Antibody substitutions at the surface of a TfoX domain protein

The target is a bacterial TfoX N-terminal domain-containing protein, or possibly one domain of it, with residues cited without a prefix: MTDSEAEYTRVGHHISGAEQSQMFGKPCFKTGGKAFVSYFQDAMVFKLTGDAHTRALALDGAQLFDPSGKGRAMKEWVQVPFAYKDLWPELASAARQYIGG

The starting antibody Fv has heavy (H:) and light (L:) chains, each numbered sequentially: VH: QVHLVQSGSELKKPGASVKVSCKASGYDFTSLTMKWVRQAPGQGLEWMGWIIIVTGKPAYAQGFTGRFVFSLDTSVDTAFLEISSLKTEDTGIYYCATLIAVPVPSDPGKSSFEAVWGRGTLVTVSS VL: QSVLTQPPSASGTPGQSVNISCSGSSSLMRRDTFYWYQQLPGTAPKLLIYRYDKRPSGVPDRFSGSKSDTSASLAISGLRSEDEADYYCATFDTSGSRHLFGGGTKLTVL

Here is the predicted structure of the unmutated complex.
């Protein structure tokens, strides 16, 4: 397990009500059956809307999540590199809040 | 509009310290990081690192892990760069900068970017 | 390791077009993050282009960007004397967790 994957796991487990799961073979955390964070290529990925989405995309190196690499980015999912790991808890909380409770 | 207002130029002797300020003013500041960039005379731009605004936790680029300290005073929306034990090779212009994403109304999954840079603070270190 | 390489200088005459190149590794150039900055003499850098080919509000359409697998290009058409400046490409290297600037290109308008 890489340092980035370990940090993703730690952040996900600290979110109240979050259950570690998988989404089409990719790791995620869910609550109420809804995924709100994932892990991809040394980055944590967050399902965001509104202000949190805008602010996360302003991070250099962040981008919309495009796991296929074919320009079919998932509009609500923001991929945030390990360099910003200190922001991952705040972004995970925003993602959890977005999907509701 | 967000503006970054930097403190004025400084003339220092080797061994002294300097503290450069960078005050955010204007609309609500939505950025998550503040970056610091150095430009030595006649040279290119050099990234020094950043500070995460919500936590106050700095990260330093290679070569900037010793005498350089980033900090914040969030009560006055101001970031600081402090350089201790100044050397003549520290002479240069020091910029604070951030990037703001603005949503495109017709497509919320797309954002336009705006860059906000301070005007720079000239620090001159001479014997 | 990961670097962005620019020619140190470029030149053109008023009314002509010029291209400024920026090369990097294919892995670096696959990412969406990529900027062009203009630095006029004595001023702070100004963002001209983001995501290789997008212009922020207020940047004239005579500035445009493009990319290939290992390079990006800034094109300036209808050159004016006020375009004389240093131009920097920039990106974020996720493998090294660092911002990268190219070395800059000094554009002279003759």

Nothing here was tested at the bench, and all structures and effects on binding are computed predictions.

The first design changes H:Gly109 to Phe in CDR-H3 and is predicted to strengthen binding. Glycine only grazes His53, whereas the phenyl ring lies against Thr49, His53, Lys75 and Glu76, probably burying surface that glycine leaves uncovered. Elsewhere, L:Arg31 gains a hydrogen bond to the Gly61 backbone. This design becomes the baseline.

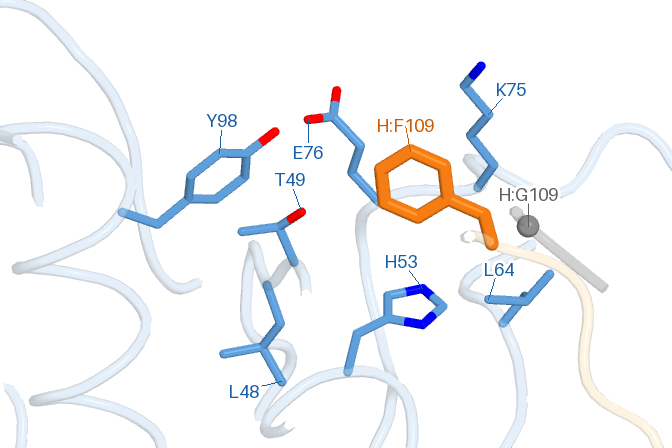
H:Gly109 to Phe near Thr49, His53, Lys75 and Glu76, with the old side chain gray, the new one orange and target residues blue. The close-ups each come from a single predicted structure, whose polar contacts are dashed; the text counts only contacts that most of the models share.

Changing H:Val102 to Ser, also in CDR-H3, is predicted to weaken binding greatly. Both residues merely brush Thr54, so direct contact does not explain the result. H:Pro103 loses Thr54, L:Phe92 loses Tyr84 and the L:Arg31 hydrogen bond disappears, suggesting that valine helps hold the loop in shape. The baseline stands.

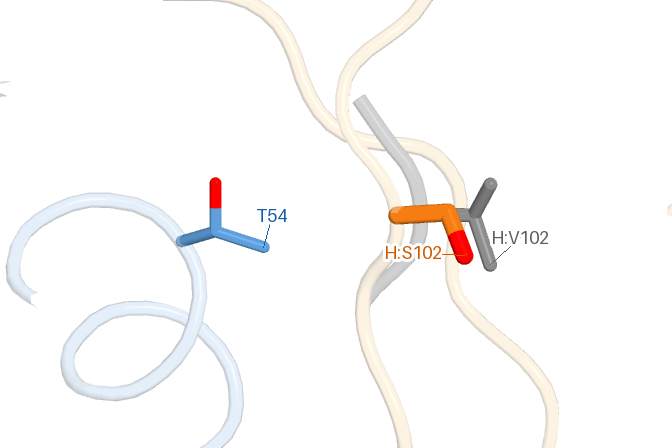
H:Val102 to Ser beside Thr54.

With H:Phe109 to Met and, in CDR-L1, L:Asp32 to Glu, predicted affinity is lower. Flexible methionine keeps none of the ring's contacts steadily. Glutamate still touches Gln63 but lacks the hydrogen bond that the aspartate's backbone makes to it. Either loss could be responsible, and neither substitution is kept.

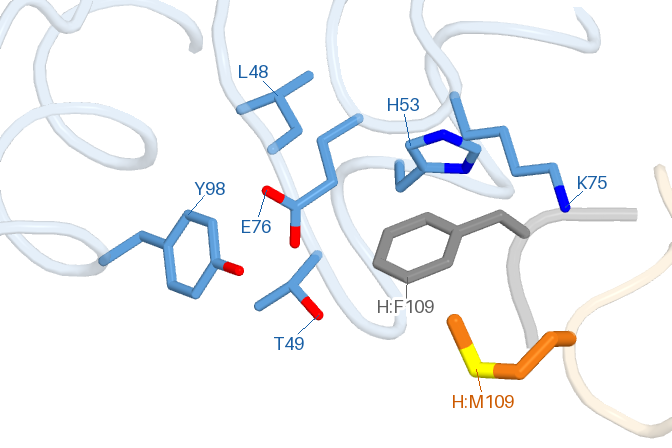
H:Phe109 to Met near Thr49, His53, Lys75 and Glu76.

Pairing L:Tyr35 to Phe in CDR-L1 with L:Ser97 to Gln in CDR-L3 is expected to hurt. Phenylalanine stays against Asp60 but has no hydroxyl to donate a hydrogen bond, and L:Thr33 loses its bond to the Gly61 backbone. Where serine simply touches Ala83, glutamine bonds to the backbone of Phe82 and Ala83. These gains apparently fail to offset the losses, and the pair is dropped.

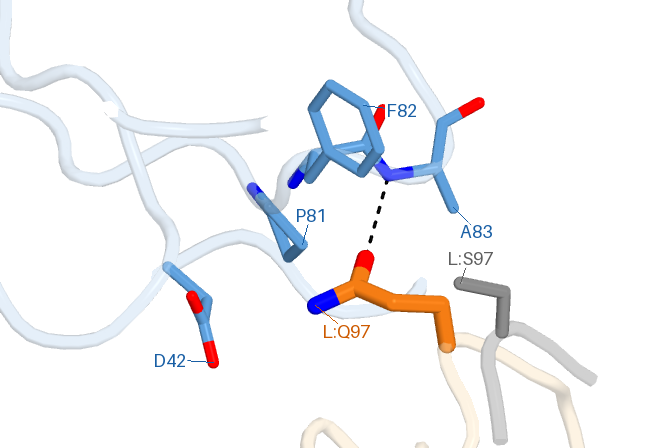
L:Ser97 to Gln near Pro81, Phe82 and Ala83.

A design carrying H:Leu32 to Glu in CDR-H1 and L:Arg31 to Gln in CDR-L1 is predicted to bind more weakly. Leucine nestles among Arg55, Leu59 and Leu87, and arginine bonds to the Gly61 backbone, but neither replacement holds a steady contact. The antibody shifts, drawing H:Thr33 and H:Trp50 off Tyr84. A carboxylate plausibly suits the leucine-rich patch poorly, though the arginine's loss may also count. The baseline is unchanged.

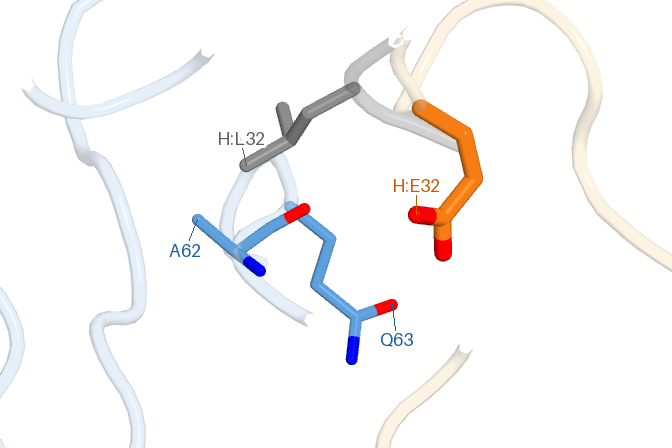
H:Leu32 to Glu with Ala62 and Gln63, the old binder superimposed on the new pose.

The substitution H:Ile52 to Tyr in CDR-H2 is predicted to be neutral. Tyrosine keeps the isoleucine's contacts with Asp86 and Leu87 and adds a hydrogen bond to the Ala83 backbone, while H:Thr33 loses Tyr84. Gain and loss may cancel, and isoleucine stays.

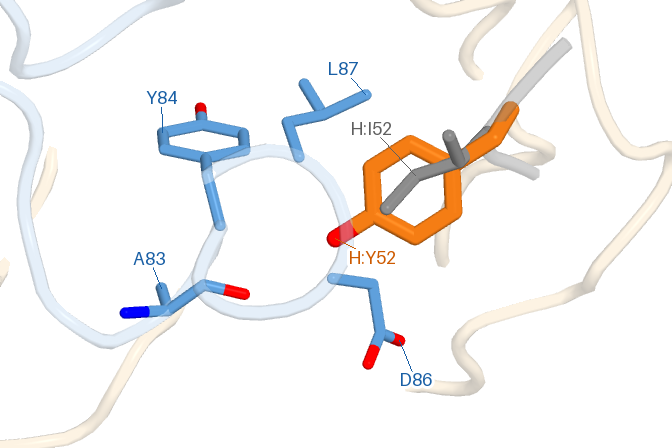
H:Ile52 to Tyr among Ala83, Tyr84, Asp86 and Leu87.

Combining H:Thr55 to Ile in CDR-H2 with L:His99 to Met in CDR-L3 is expected to help. Threonine hardly reaches Asp86, but the larger isoleucine rests against it, as H:Ile52 gives up that contact. Methionine remains beside Asp60 without the histidine's hydrogen bond, so that bond appears dispensable here. A closer nonpolar fit at either site could explain the gain, and both substitutions enter the baseline.

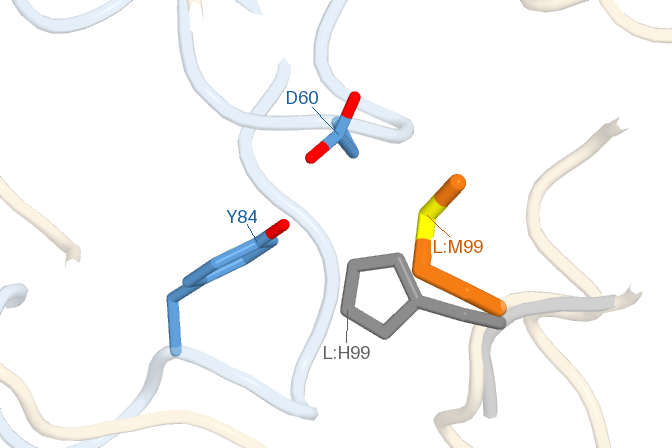
L:His99 to Met near Asp60 and Tyr84.

Two CDR-H3 substitutions, H:Leu99 to Phe and H:Phe113 to Leu, are together predicted to be strongly deleterious. Position 99 extends its contact from Ala58 to Asp60, while position 113 keeps Ala58 but loses Leu57. The hydrogen bonds from L:Tyr35 to Asp60 and from L:Arg31 and L:Thr33 to Gly61 all vanish. The new ring may crowd this polar site, although the smaller residue at 113 could contribute. Both are rejected.

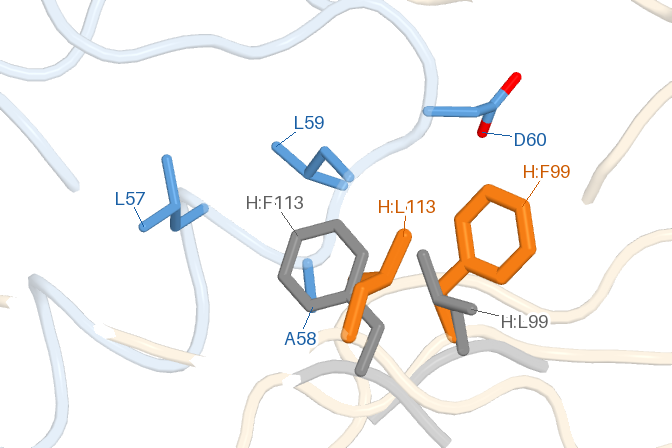
H:Leu99 to Phe and H:Phe113 to Leu along Leu57, Ala58, Leu59 and Asp60.

For H:Leu32 to Asp with L:Phe92 to Gln in CDR-L3, predicted affinity is far lower. In the baseline, the leucine meets Arg55, Leu59 and Leu87, and the phenylalanine spans Asp60, Gly61, Pro81 and Ala83. The variant cannot be placed reliably on the target, so its contacts are unknown. Making both hydrophobic anchors polar is a likely cause, and the baseline keeps them.

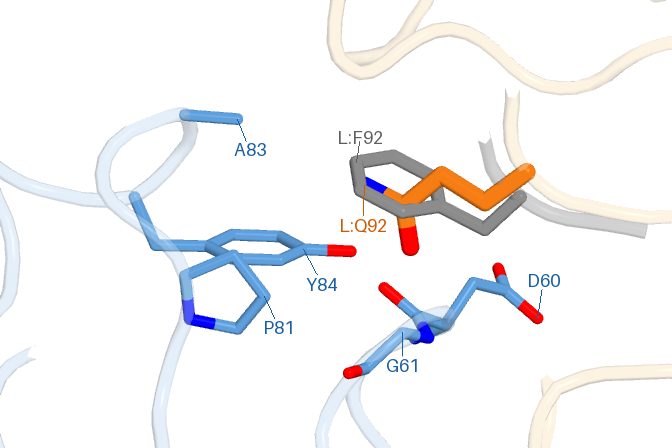
L:Phe92 to Gln near Asp60, Gly61, Pro81, Ala83 and Tyr84, the variant superimposed on the earlier pose.

The design with H:Leu99 to Tyr and H:Phe109 to Ile is predicted to bind much more weakly. Tyrosine, like phenylalanine before it, reaches past Ala58 to Asp60, and L:Tyr35 now loses that aspartate altogether. Isoleucine retains His53 and Lys75 but not Thr49 or Glu76. Crowding at 99 and reduced coverage at 109 may both matter, and neither is carried forward.

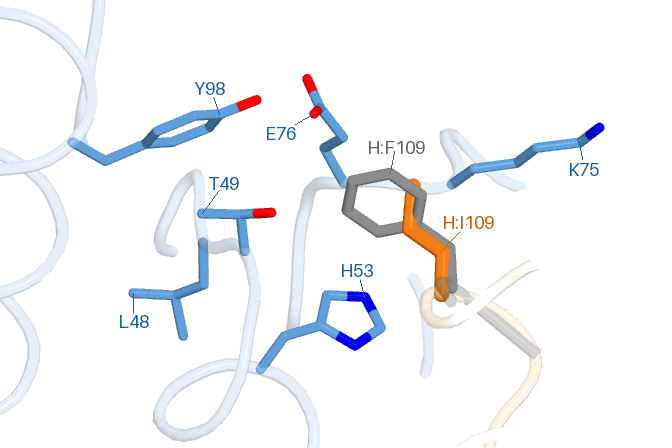
H:Phe109 to Ile near Thr49, His53, Lys75 and Glu76.

Introducing H:Leu99 to Asn and H:Ser112 to Thr, both in CDR-H3, is predicted to be beneficial. Asparagine preserves the leucine's contact with Ala58 and adds hydrogen bonds to the Ala58 backbone and to Asp60. Neither residue at 112 steadily touches the target. The loop's contacts also change: H:Pro108 forms a backbone-to-backbone hydrogen bond with Gly50 and H:Ser111 meets Thr54, while H:Ala101 loses Thr54 and H:Phe113 loses Leu57. A compact amide seems well matched to the carboxylate, but threonine may help indirectly. This is the new baseline.

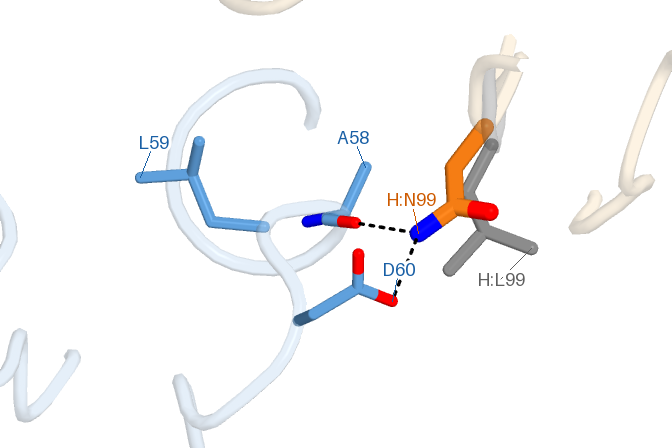
H:Leu99 to Asn beside Ala58, Leu59 and Asp60.

Changing H:Ser111 to Ala in CDR-H3 leaves predicted affinity about the same. Both small side chains sit against Thr54, so the hydroxyl appears to add little. Serine is retained.

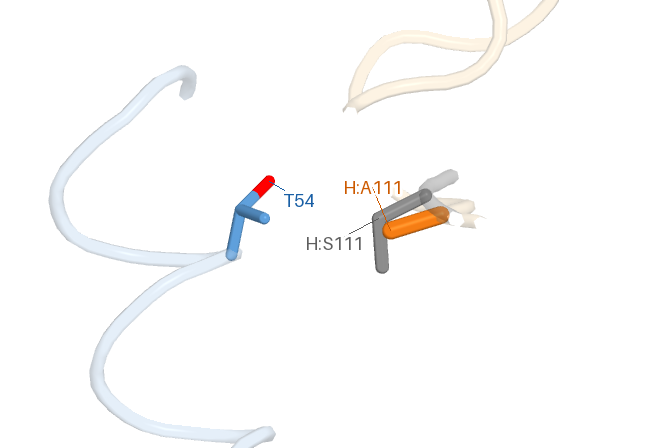
H:Ser111 to Ala beside Thr54.

Together, H:Pro103 to Gln in CDR-H3 and L:Arg51 to Gln in CDR-L2 are predicted to be neutral. Proline's contacts with Asp51 and Thr54 give way to a contact with Gly50 and a hydrogen bond to the Asp51 backbone. The light chain loses only a glancing touch on Leu57, and H:Val54 picks up Glu90. The exchange looks roughly even, and the baseline holds.

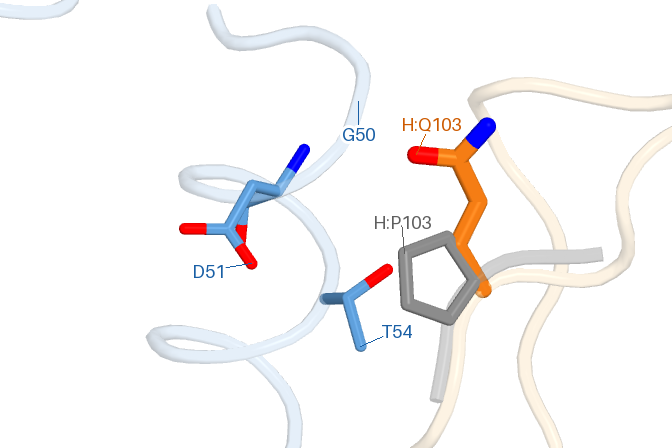
H:Pro103 to Gln near Gly50, Asp51 and Thr54.

On its own, L:Tyr35 to His is predicted to weaken binding. Tyrosine both touches and hydrogen bonds to Asp60, whereas histidine has no stable contact, and the bonds from L:Thr33 to Gly61 and H:Pro108 to Gly50 also go. Taken with the earlier phenylalanine design, this suggests that the site needs both the tyrosine's reach and its hydroxyl. Tyrosine stays.

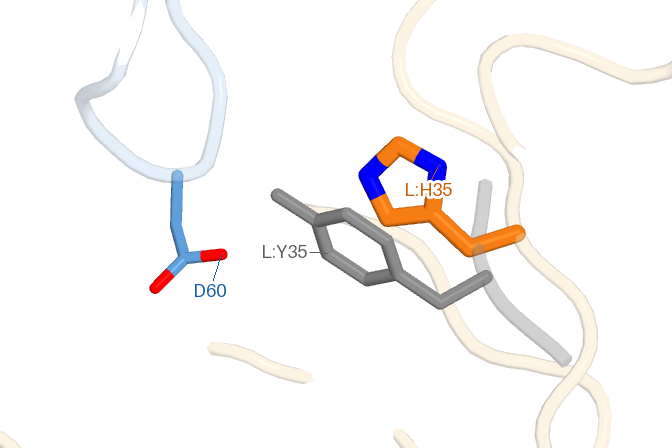
L:Tyr35 to His beside Asp60.

In CDR-H3, H:Ala101 to Ser with H:Val102 to Ile is expected to hurt badly. Serine presses on Thr54 and Ala58, which alanine only skims, and isoleucine loses the valine's faint contact with Thr54. H:Pro108 loses its bond to Gly50, H:Ser111 leaves Thr54 and H:Thr30 no longer rests against Arg55. As with serine at 102, a disturbed loop shape is plausible, though here either substitution could cause it. Both are discarded.

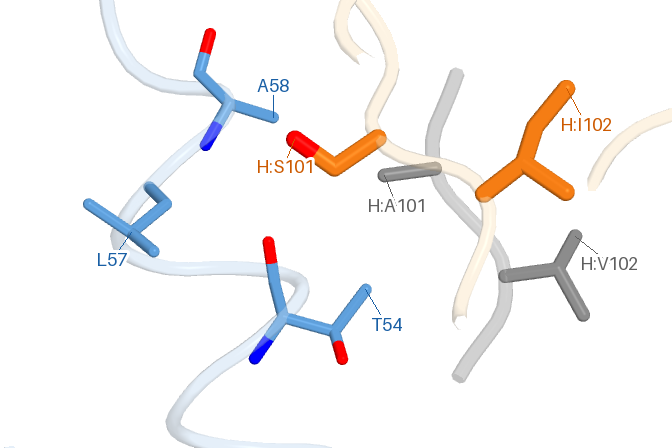
H:Ala101 to Ser and H:Val102 to Ile near Thr54, Leu57 and Ala58.

Reverting H:Asn99 to Leu and H:Phe109 to Gly gives a lower predicted affinity. Leucine touches Ala58 without the amide's hydrogen bonds, and glycine trades the ring's broad contact for a light brush with His53, Leu64 and Lys75. The H:Pro108 bond to Gly50 is lost too. This agrees with the earlier gains without separating their contributions, and the baseline remains.

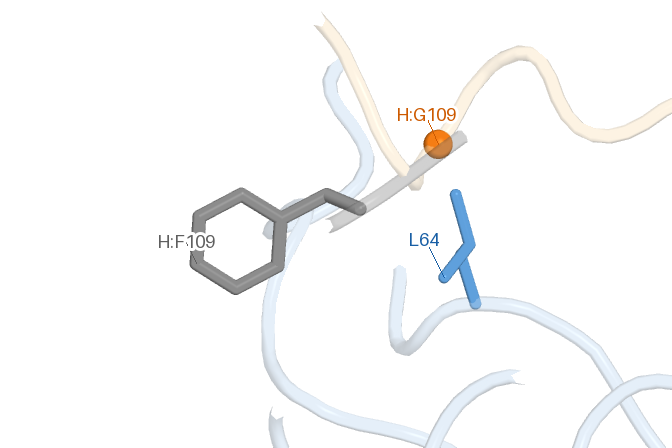
H:Phe109 to Gly near Leu64, the old binder superimposed on the new pose.

The best design overall carries H:Thr55 to Ile, H:Leu99 to Asn, H:Gly109 to Phe, H:Ser112 to Thr and L:His99 to Met. It has a confidently modelled interface and is predicted to bind far more tightly than the starting antibody.

Its sequence is: VH: QVHLVQSGSELKKPGASVKVSCKASGYDFTSLTMKWVRQAPGQGLEWMGWIIIVIGKPAYAQGFTGRFVFSLDTSVDTAFLEISSLKTEDTGIYYCATNIAVPVPSDPFKSTFEAVWGRGTLVTVSS VL: QSVLTQPPSASGTPGQSVNISCSGSSSLMRRDTFYWYQQLPGTAPKLLIYRYDKRPSGVPDRFSGSKSDTSASLAISGLRSEDEADYYCATFDTSGSRMLFGGGTKLTVL

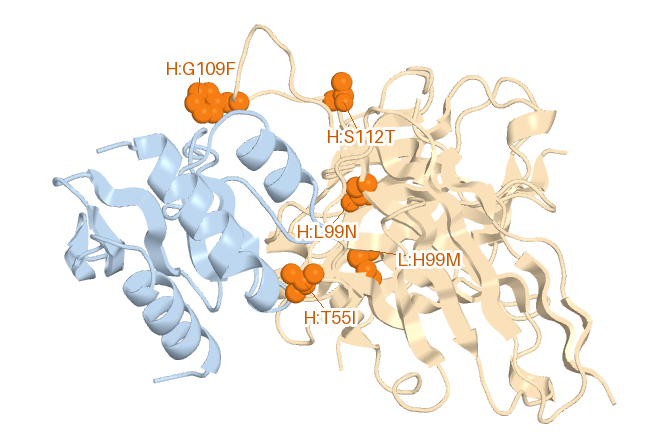
The final complex, with the target pale blue, the binder pale orange and side chains that differ from the start as orange spheres.

The predictions favor a binder that surrounds the target's Asp60 with well-placed polar partners: H:Lys35 for a salt bridge, and L:Tyr35 and a compact H:Asn99 for hydrogen bonds, with nonpolar L:Met99 alongside. L:Arg31 and L:Thr33 bond to the neighboring Gly61 backbone. Around this center they favor an aromatic ring at H:109 across Thr49, His53, Lys75 and Glu76, and hydrophobic anchors at H:Leu32, against Leu59 and Leu87, and L:Phe92, against Pro81 and Ala83. Asp86 is met by H:Ile55 and a salt bridge from H:Lys57.

Positions H:52, H:103 and H:111 appear to tolerate some change. The predictions disfavor replacing L:Tyr35 or H:Val102, although the valine scarcely meets the target. On the evidence of paired substitutions, they also disfavor aromatic bulk at H:99, acidic residues at H:32, and polar or nonaromatic replacements for the rings at L:92 and H:109, respectively. An added hydrogen bond seems to help only when the surrounding contacts are largely preserved.